# Side-chain swaps in a minibinder for an Asp23/Gls24 family protein

The target is an Asp23/Gls24 family envelope stress response protein from Herpetosiphonaceae.

Target sequence: MPQQQSIVRSVRSNRHTTTIDIGVIGQIVQSVSGSIEGIYETQLESAELVAEGRAENEPKSNEEPQTRFDERASIVLHLKLIPFINEALPPIVNALRKRVIESIQQYTELNVHAVHIHIAGLWYR

Starting binder sequence: SRERFEAFYVAAANALVEGRVSPDSSVRQVIDARRRYLRERGLESLPFDDEDLARAAARRFLEVLRRAQ

Every structure here is a prediction, and every binding outcome is inferred from those structures rather than measured.

## 1. Tyr9→Ile + Asn14→Tyr

In binder helix 1, Tyr9 rests against target Leu122, while Asn14 hydrogen-bonds to target His118 and the Ile119 backbone. Where is this variant predicted to land relative to the baseline, the best design so far?

Result: Far below it, so the starting design remains the baseline. No reliable bound arrangement emerges. Losing Asn14's hydrogen bonds or Tyr9's aromatic ring could be responsible, but the effects cannot be separated.

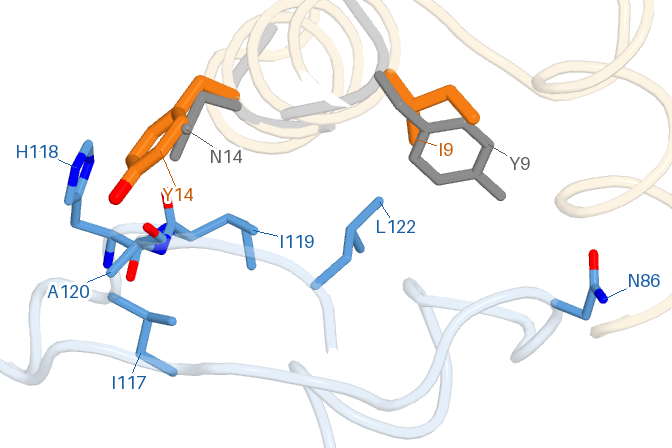
Tyr9→Ile + Asn14→Tyr is overlaid on the baseline pose near target His118, Ile119 and Leu122, with old side chains gray, new ones orange and target residues blue. The close-ups each come from a single predicted structure, whose polar contacts are dashed; the discussion ignores those that don't recur across predictions.

## 2. Leu16→Glu

Leu16, in binder helix 1, lies against target Leu89 and Pro90. What is the predicted consequence of this swap for binding?

Result: Greatly reduced binding, and the baseline stays. The binder cannot be placed on the target with confidence, probably because a charged carboxylate is costly to bury against this nonpolar patch.

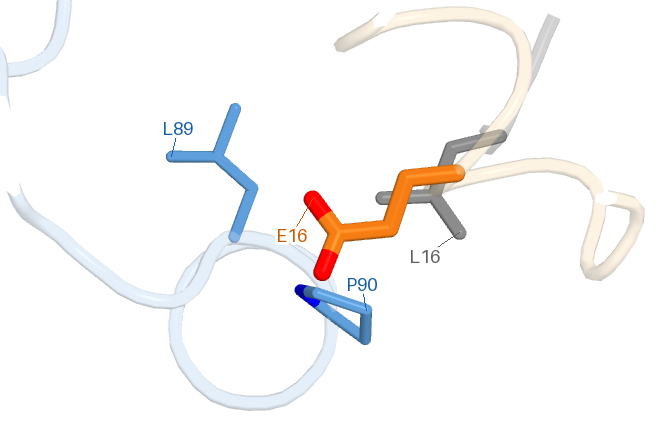
Leu16→Glu is shown beside target Leu89 and Pro90.

## 3. Glu6→Lys + Val10→Phe

In binder helix 1, Glu6 only grazes target Leu122 and Tyr124, and Val10 meets target Ile119 and Gly121. What do these swaps do to the modelled strength of the complex?

Result: Nothing notable, and the pair is not kept. Lys6 reaches target Ile85, Leu122 and Tyr124 and hydrogen-bonds to the Leu122 backbone, while Phe10 spans target Ile119 through Leu122. However, binder Ala13 loses target Ile119, and binder Asn14 loses its bond to target His118. Gains and losses may cancel.

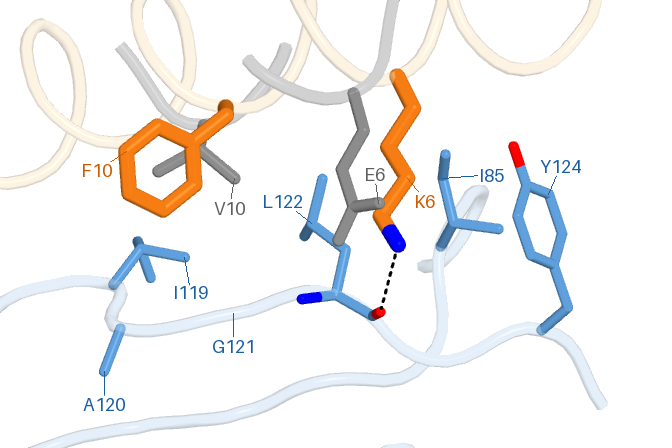
Glu6→Lys + Val10→Phe is shown with target Ile85, Ile119, Gly121, Leu122 and Tyr124.

## 4. Leu43→Gln

Leu43 sits in a binder loop and makes no lasting contact with the target. In what direction, if any, does this swap move predicted binding?

Result: Upward, and Gln43 joins the baseline. It does not engage the target either, so contacts do not explain the gain. A polar side chain may simply suit this loop better.

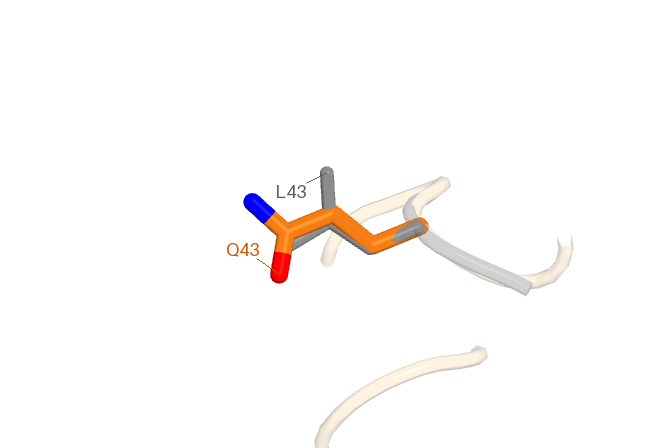
Leu43→Gln is shown with no target residue close enough to draw.

## 5. Tyr9→Leu

Binder Tyr9, which leans on target Leu122, now changes alone. Is predicted binding up, down or flat?

Result: Sharply down, so Tyr9 stays. Leu9 still touches target Leu122, so no lost partner accounts for the drop. The position seems to need more than hydrophobicity, perhaps tyrosine's broad ring or its hydroxyl.

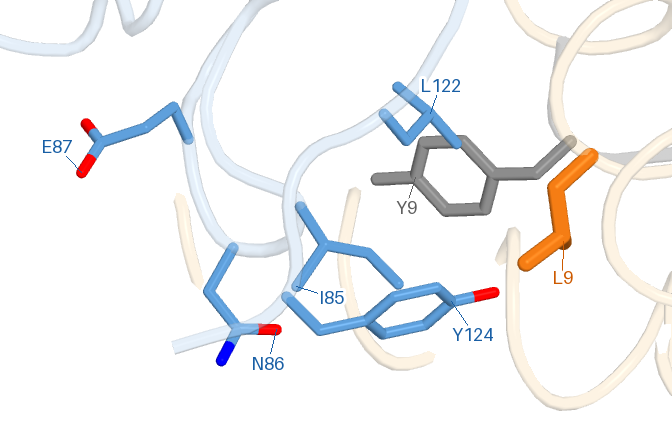
Tyr9→Leu is shown among target Ile85, Asn86, Glu87, Leu122 and Tyr124.

## 6. Arg41→Phe

Arg41, in binder helix 2, has no consistent contact with the target. Would phenylalanine be expected to make binding worse or better?

Result: Much worse, and the swap is dropped. The prediction yields no dependable complex. Contacts offer no explanation, though exchanging a charged residue for an aromatic one might disturb the binder's own fold.

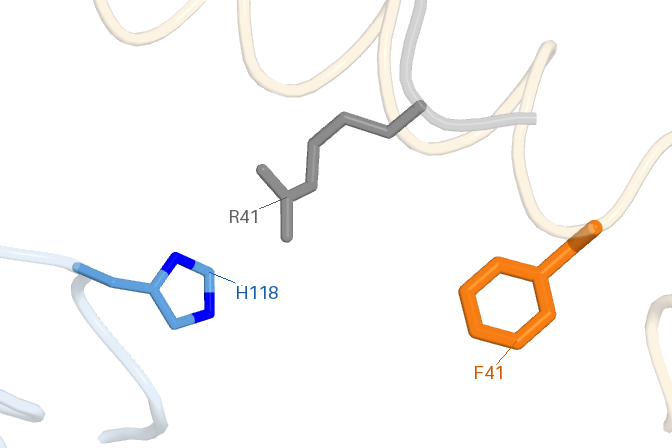
Arg41→Phe is overlaid on the baseline pose near target His118.

## 7. Glu6→Val + Val17→Ile

Along binder helix 1, Glu6 brushes target Leu122 and Tyr124, and Val17 sits against target Ile119. Where does this variant's computed binding land relative to the baseline?

Result: On par, and neither swap is kept. Val6 settles against target Leu122 and Tyr124, and Ile17 touches target Val93 as well as Ile119, but binder Leu16 loses target Leu89. The added hydrophobic contact appears tolerated without bringing a net benefit.

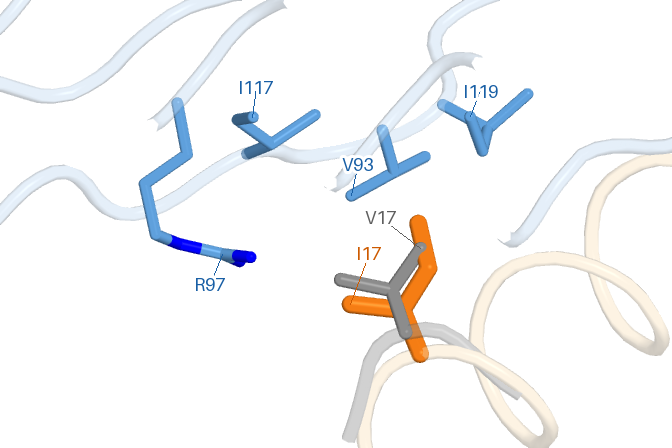
Val17→Ile is shown with target Val93, Arg97, Ile117 and Ile119.

## 8. Glu6→Lys + Leu65→Glu

Binder Glu6 skims target Leu122 and Tyr124, while Leu65, in binder helix 3, contacts target Pro90. How is the pair predicted to affect binding?

Result: Enhanced binding, and both swaps enter the baseline. Lys6 lies along target Leu122 and Tyr124. Glu65 meets target Ala88 and hydrogen-bonds to the backbone of target Leu89, which binder Leu16 no longer touches. The new bond, presumably to a backbone NH, may help, but neither swap can take sole credit.

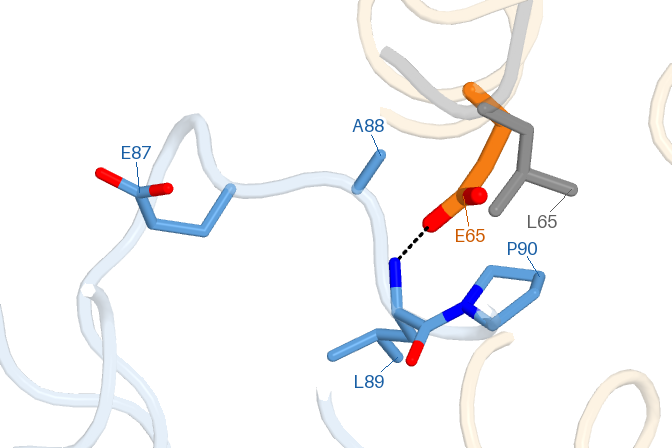
Leu65→Glu is shown beside target Glu87, Ala88, Leu89 and Pro90.

## 9. Ala13→Ile + Asn14→Ile

Both residues of binder helix 1 touch target Ile119, and Asn14 also hydrogen-bonds to its backbone and to target His118. What do the isoleucines do to the predicted strength of the complex?

Result: They weaken it severely and are discarded. No convincing docked position remains. Isoleucine cannot reproduce asparagine's side-chain hydrogen bonds, and it may be too bulky for alanine's place. Either problem could suffice.

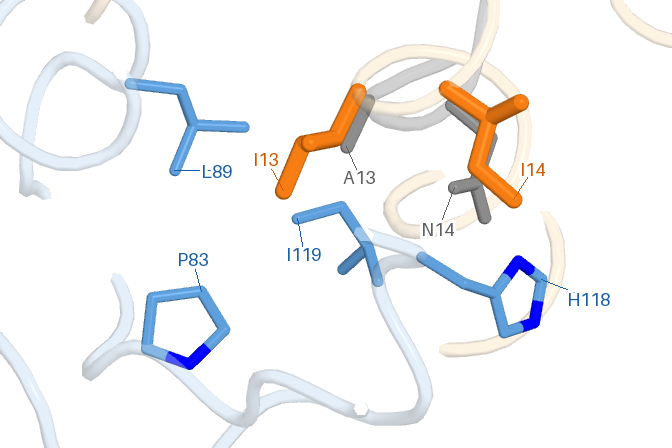
Ala13→Ile + Asn14→Ile is overlaid on the baseline pose near target Leu89, His118 and Ile119.

## 10. Arg2→Val + Ala13→Val

Arg2, at the start of binder helix 1, lies against target Tyr124, and binder Ala13 faces target Ile119. Which way, if at all, do these swaps move modelled binding?

Result: Steeply downward, so the baseline holds. The binder's placement becomes uncertain. Branched valine may crowd the target strand at Ile119, and it favors helices less than either original residue. Losing Arg2's contact could also matter.

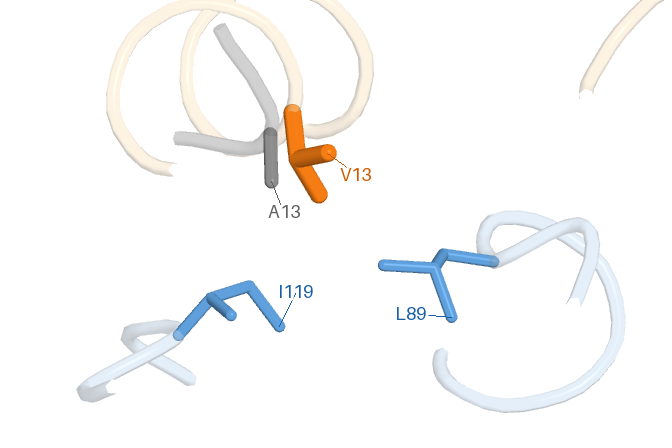
Ala13→Val is shown with target Leu89 and Ile119.

## 11. Asn14→Phe + Val17→Met

Binder Asn14 hydrogen-bonds to target His118 and the Ile119 backbone, and binder Val17 touches the same isoleucine. Up, down or flat: what is the prediction for binding?

Result: Far down, and neither swap is kept. No trustworthy complex is found. Phenylalanine cannot supply the side-chain hydrogen bonds, which again suggests that Asn14 matters, although it has changed only alongside other residues.

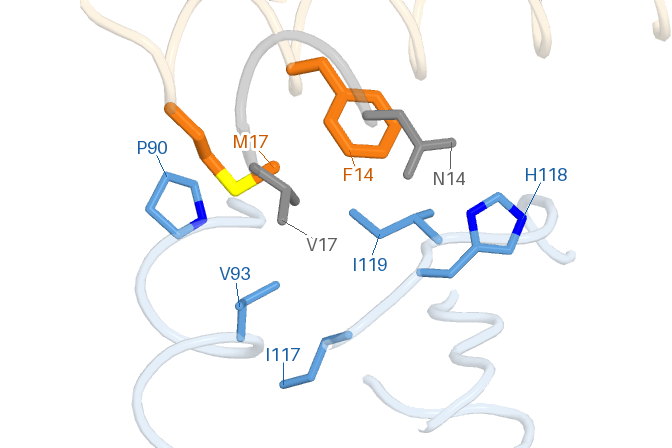
Asn14→Phe + Val17→Met is shown with target Pro90, Val93, His118 and Ile119.

## 12. Glu65→Tyr

Binder Glu65 touches target Ala88 and hydrogen-bonds to the target's Leu89 backbone. Where is the tyrosine variant expected to stand against the baseline?

Result: Far below it, so Glu65 stays. Tyr65 contacts target Pro90 instead, and binder Lys6 loses target Tyr124. Binder Val17 and Ala68 gain target Val93 and Ala88, respectively, but this apparently does not compensate. Tyrosine is probably too long to make the backbone bond.

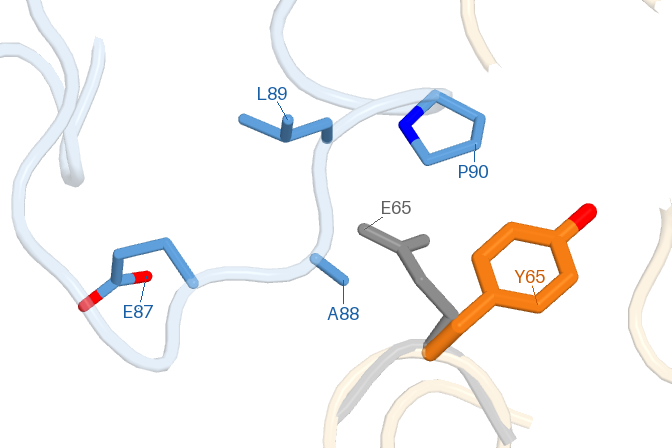
Glu65→Tyr is shown beside target Glu87, Ala88, Leu89 and Pro90.

## 13. Phe5→Leu

Phe5, in binder helix 1, makes only glancing contact with target Ile85. What is the computed consequence of this swap for binding?

Result: Reduced binding, and Phe5 is retained. Leu5 has no stable target contact. Binder Leu16 and Glu65 gain packing against target Leu89, and binder Ala68 reaches target Pro91, but binder Val10 loses target Ile119. The ring may help seat helix 1 against the target strand.

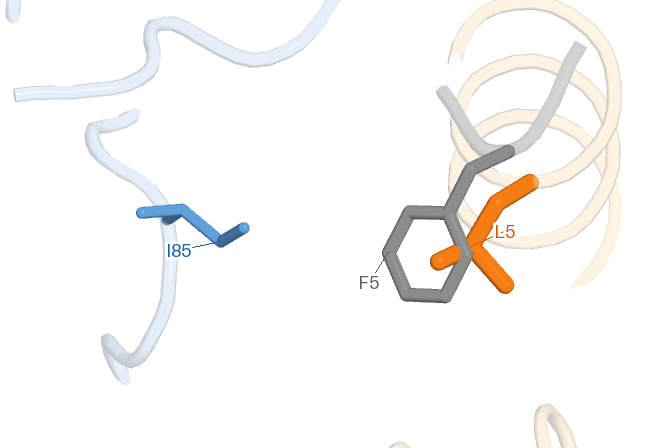
Phe5→Leu is shown near target Ile85.

## 14. Arg41→Phe

In the current baseline, Arg41 of binder helix 2 just brushes target His118. What does the swap do to the predicted strength of this complex?

Result: It weakens it greatly, and Arg41 stays. As in variant 6, the binder finds no reliable position. So faint a contact hardly explains this, and the repeat suggests a role in the binder's own structure.

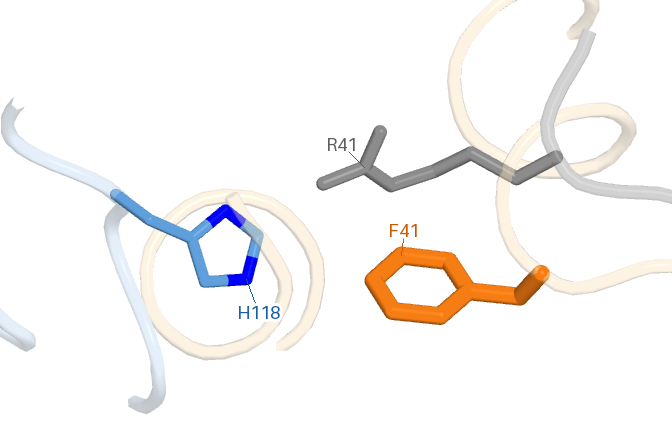
Arg41→Phe is superimposed on the baseline pose beside target His118.

## 15. Val64→Thr

Val64, in binder helix 3, nestles against target loop residues Asn86 and Glu87. In what direction, if any, is threonine expected to move binding?

Result: Strongly downward, so Val64 remains. Thr64 touches the same residues, leaving the loss unexplained by contacts. Threonine trades a methyl for a hydroxyl, which may be costly to bury without a hydrogen-bond partner.

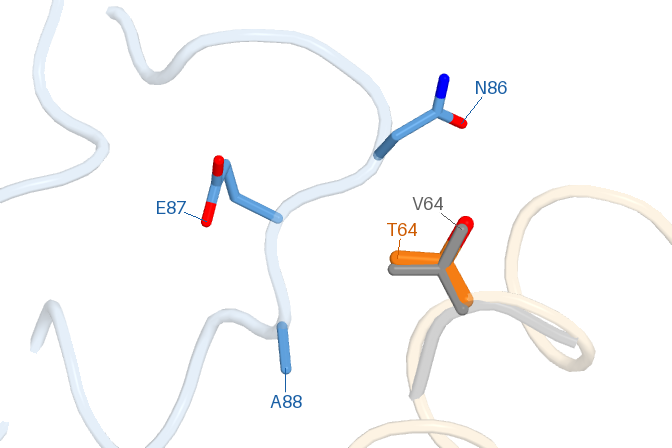
Val64→Thr is shown with target Asn86, Glu87 and Ala88.

## 16. Glu65→His

Binder Glu65 sits against target Ala88 and bonds to the target's Leu89 backbone. Is modelled binding up, down or flat with histidine?

Result: Up, and His65 enters the baseline. It keeps both interactions and adds packing against target Leu89. Its compact ring seems to combine the backbone bond, which leucine and tyrosine lack here, with a closer fit than glutamate offers.

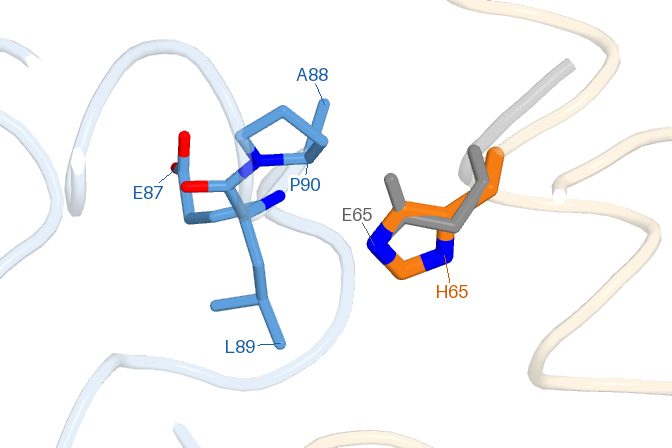
Glu65→His is shown beside target Glu87, Ala88, Leu89 and Pro90.

## 17. Lys6→His + Arg28→Gln

Binder Lys6 lies along target Leu122 and Tyr124, while Arg28, in binder helix 2, has no persistent target contact. Would the pair make predicted binding worse or better?

Result: Worse, and neither is kept. His6 touches and hydrogen-bonds to target Tyr124 but gives up target Leu122, which binder Val10 now reaches. Lysine's long chain may fit better, or Arg28 may contribute indirectly.

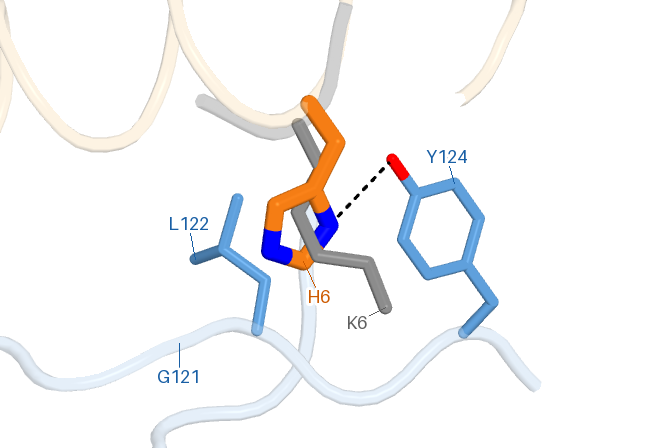
Lys6→His is shown with target Gly121, Leu122 and Tyr124.

## 18. Asp49→Lys

Asp49 lies in a binder loop without sustained target contact. Where does this charge reversal put predicted binding relative to the baseline?

Result: On par, so Asp49 stays. Lys49 does not engage the target either, suggesting that the sign of the charge matters little here.

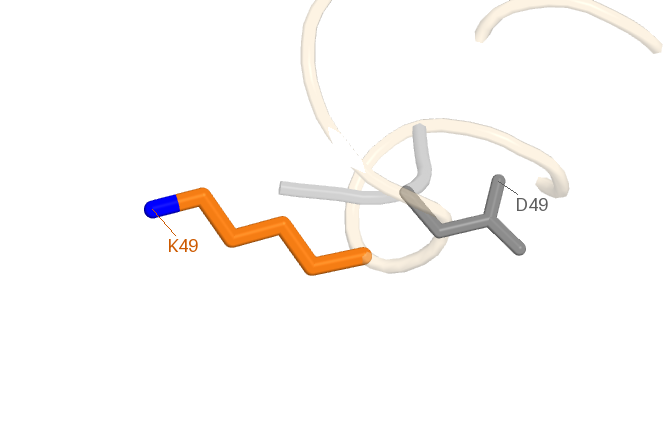
Asp49→Lys is shown with no target residue within drawing range.

## What the predictions favor

The best design carries Glu6→Lys + Leu43→Gln + Leu65→His and is predicted to bind far better than the starting design.

Final binder sequence: SRERFKAFYVAAANALVEGRVSPDSSVRQVIDARRRYLRERGQESLPFDDEDLARAAARRFLEVHRRAQ

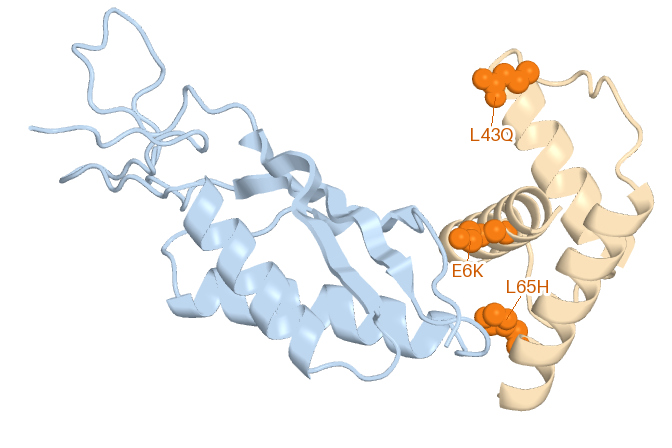
The final complex shows the target in pale blue, the binder in pale orange and side chains that differ from the start as orange spheres.

The predictions favor a binder whose helix 1 follows the target from His118 to Tyr124. Asn14 supplies hydrogen bonds to target His118 and the Ile119 backbone, while compact, nonpolar Val10, Ala13 and Val17 surround that isoleucine. Binder position 9 prefers tyrosine to leucine against target Ile85 and Leu122. The long chains of binder Arg2 and Lys6 cover target Tyr124, though neither is tested alone.

The target's Asn86 to Pro90 stretch is the other anchor. It favors nonpolar binder Leu16 against Pro90 and Val64 against Asn86, which also hydrogen-bonds to binder Arg60. Binder position 65 does best with a side chain that bonds to the target's Leu89 backbone, especially histidine. Outside the main interface, the predictions favor binder Phe5, Arg41 and Gln43.

In the binder, they argue against glutamate at 16, threonine at 64, tyrosine at 65 and, on the evidence of paired swaps only, larger hydrophobic residues at 13 and 14. Extra contacts alone do not reliably improve predicted binding, and the favored changes preserve the hydrogen bonds to the target's backbone.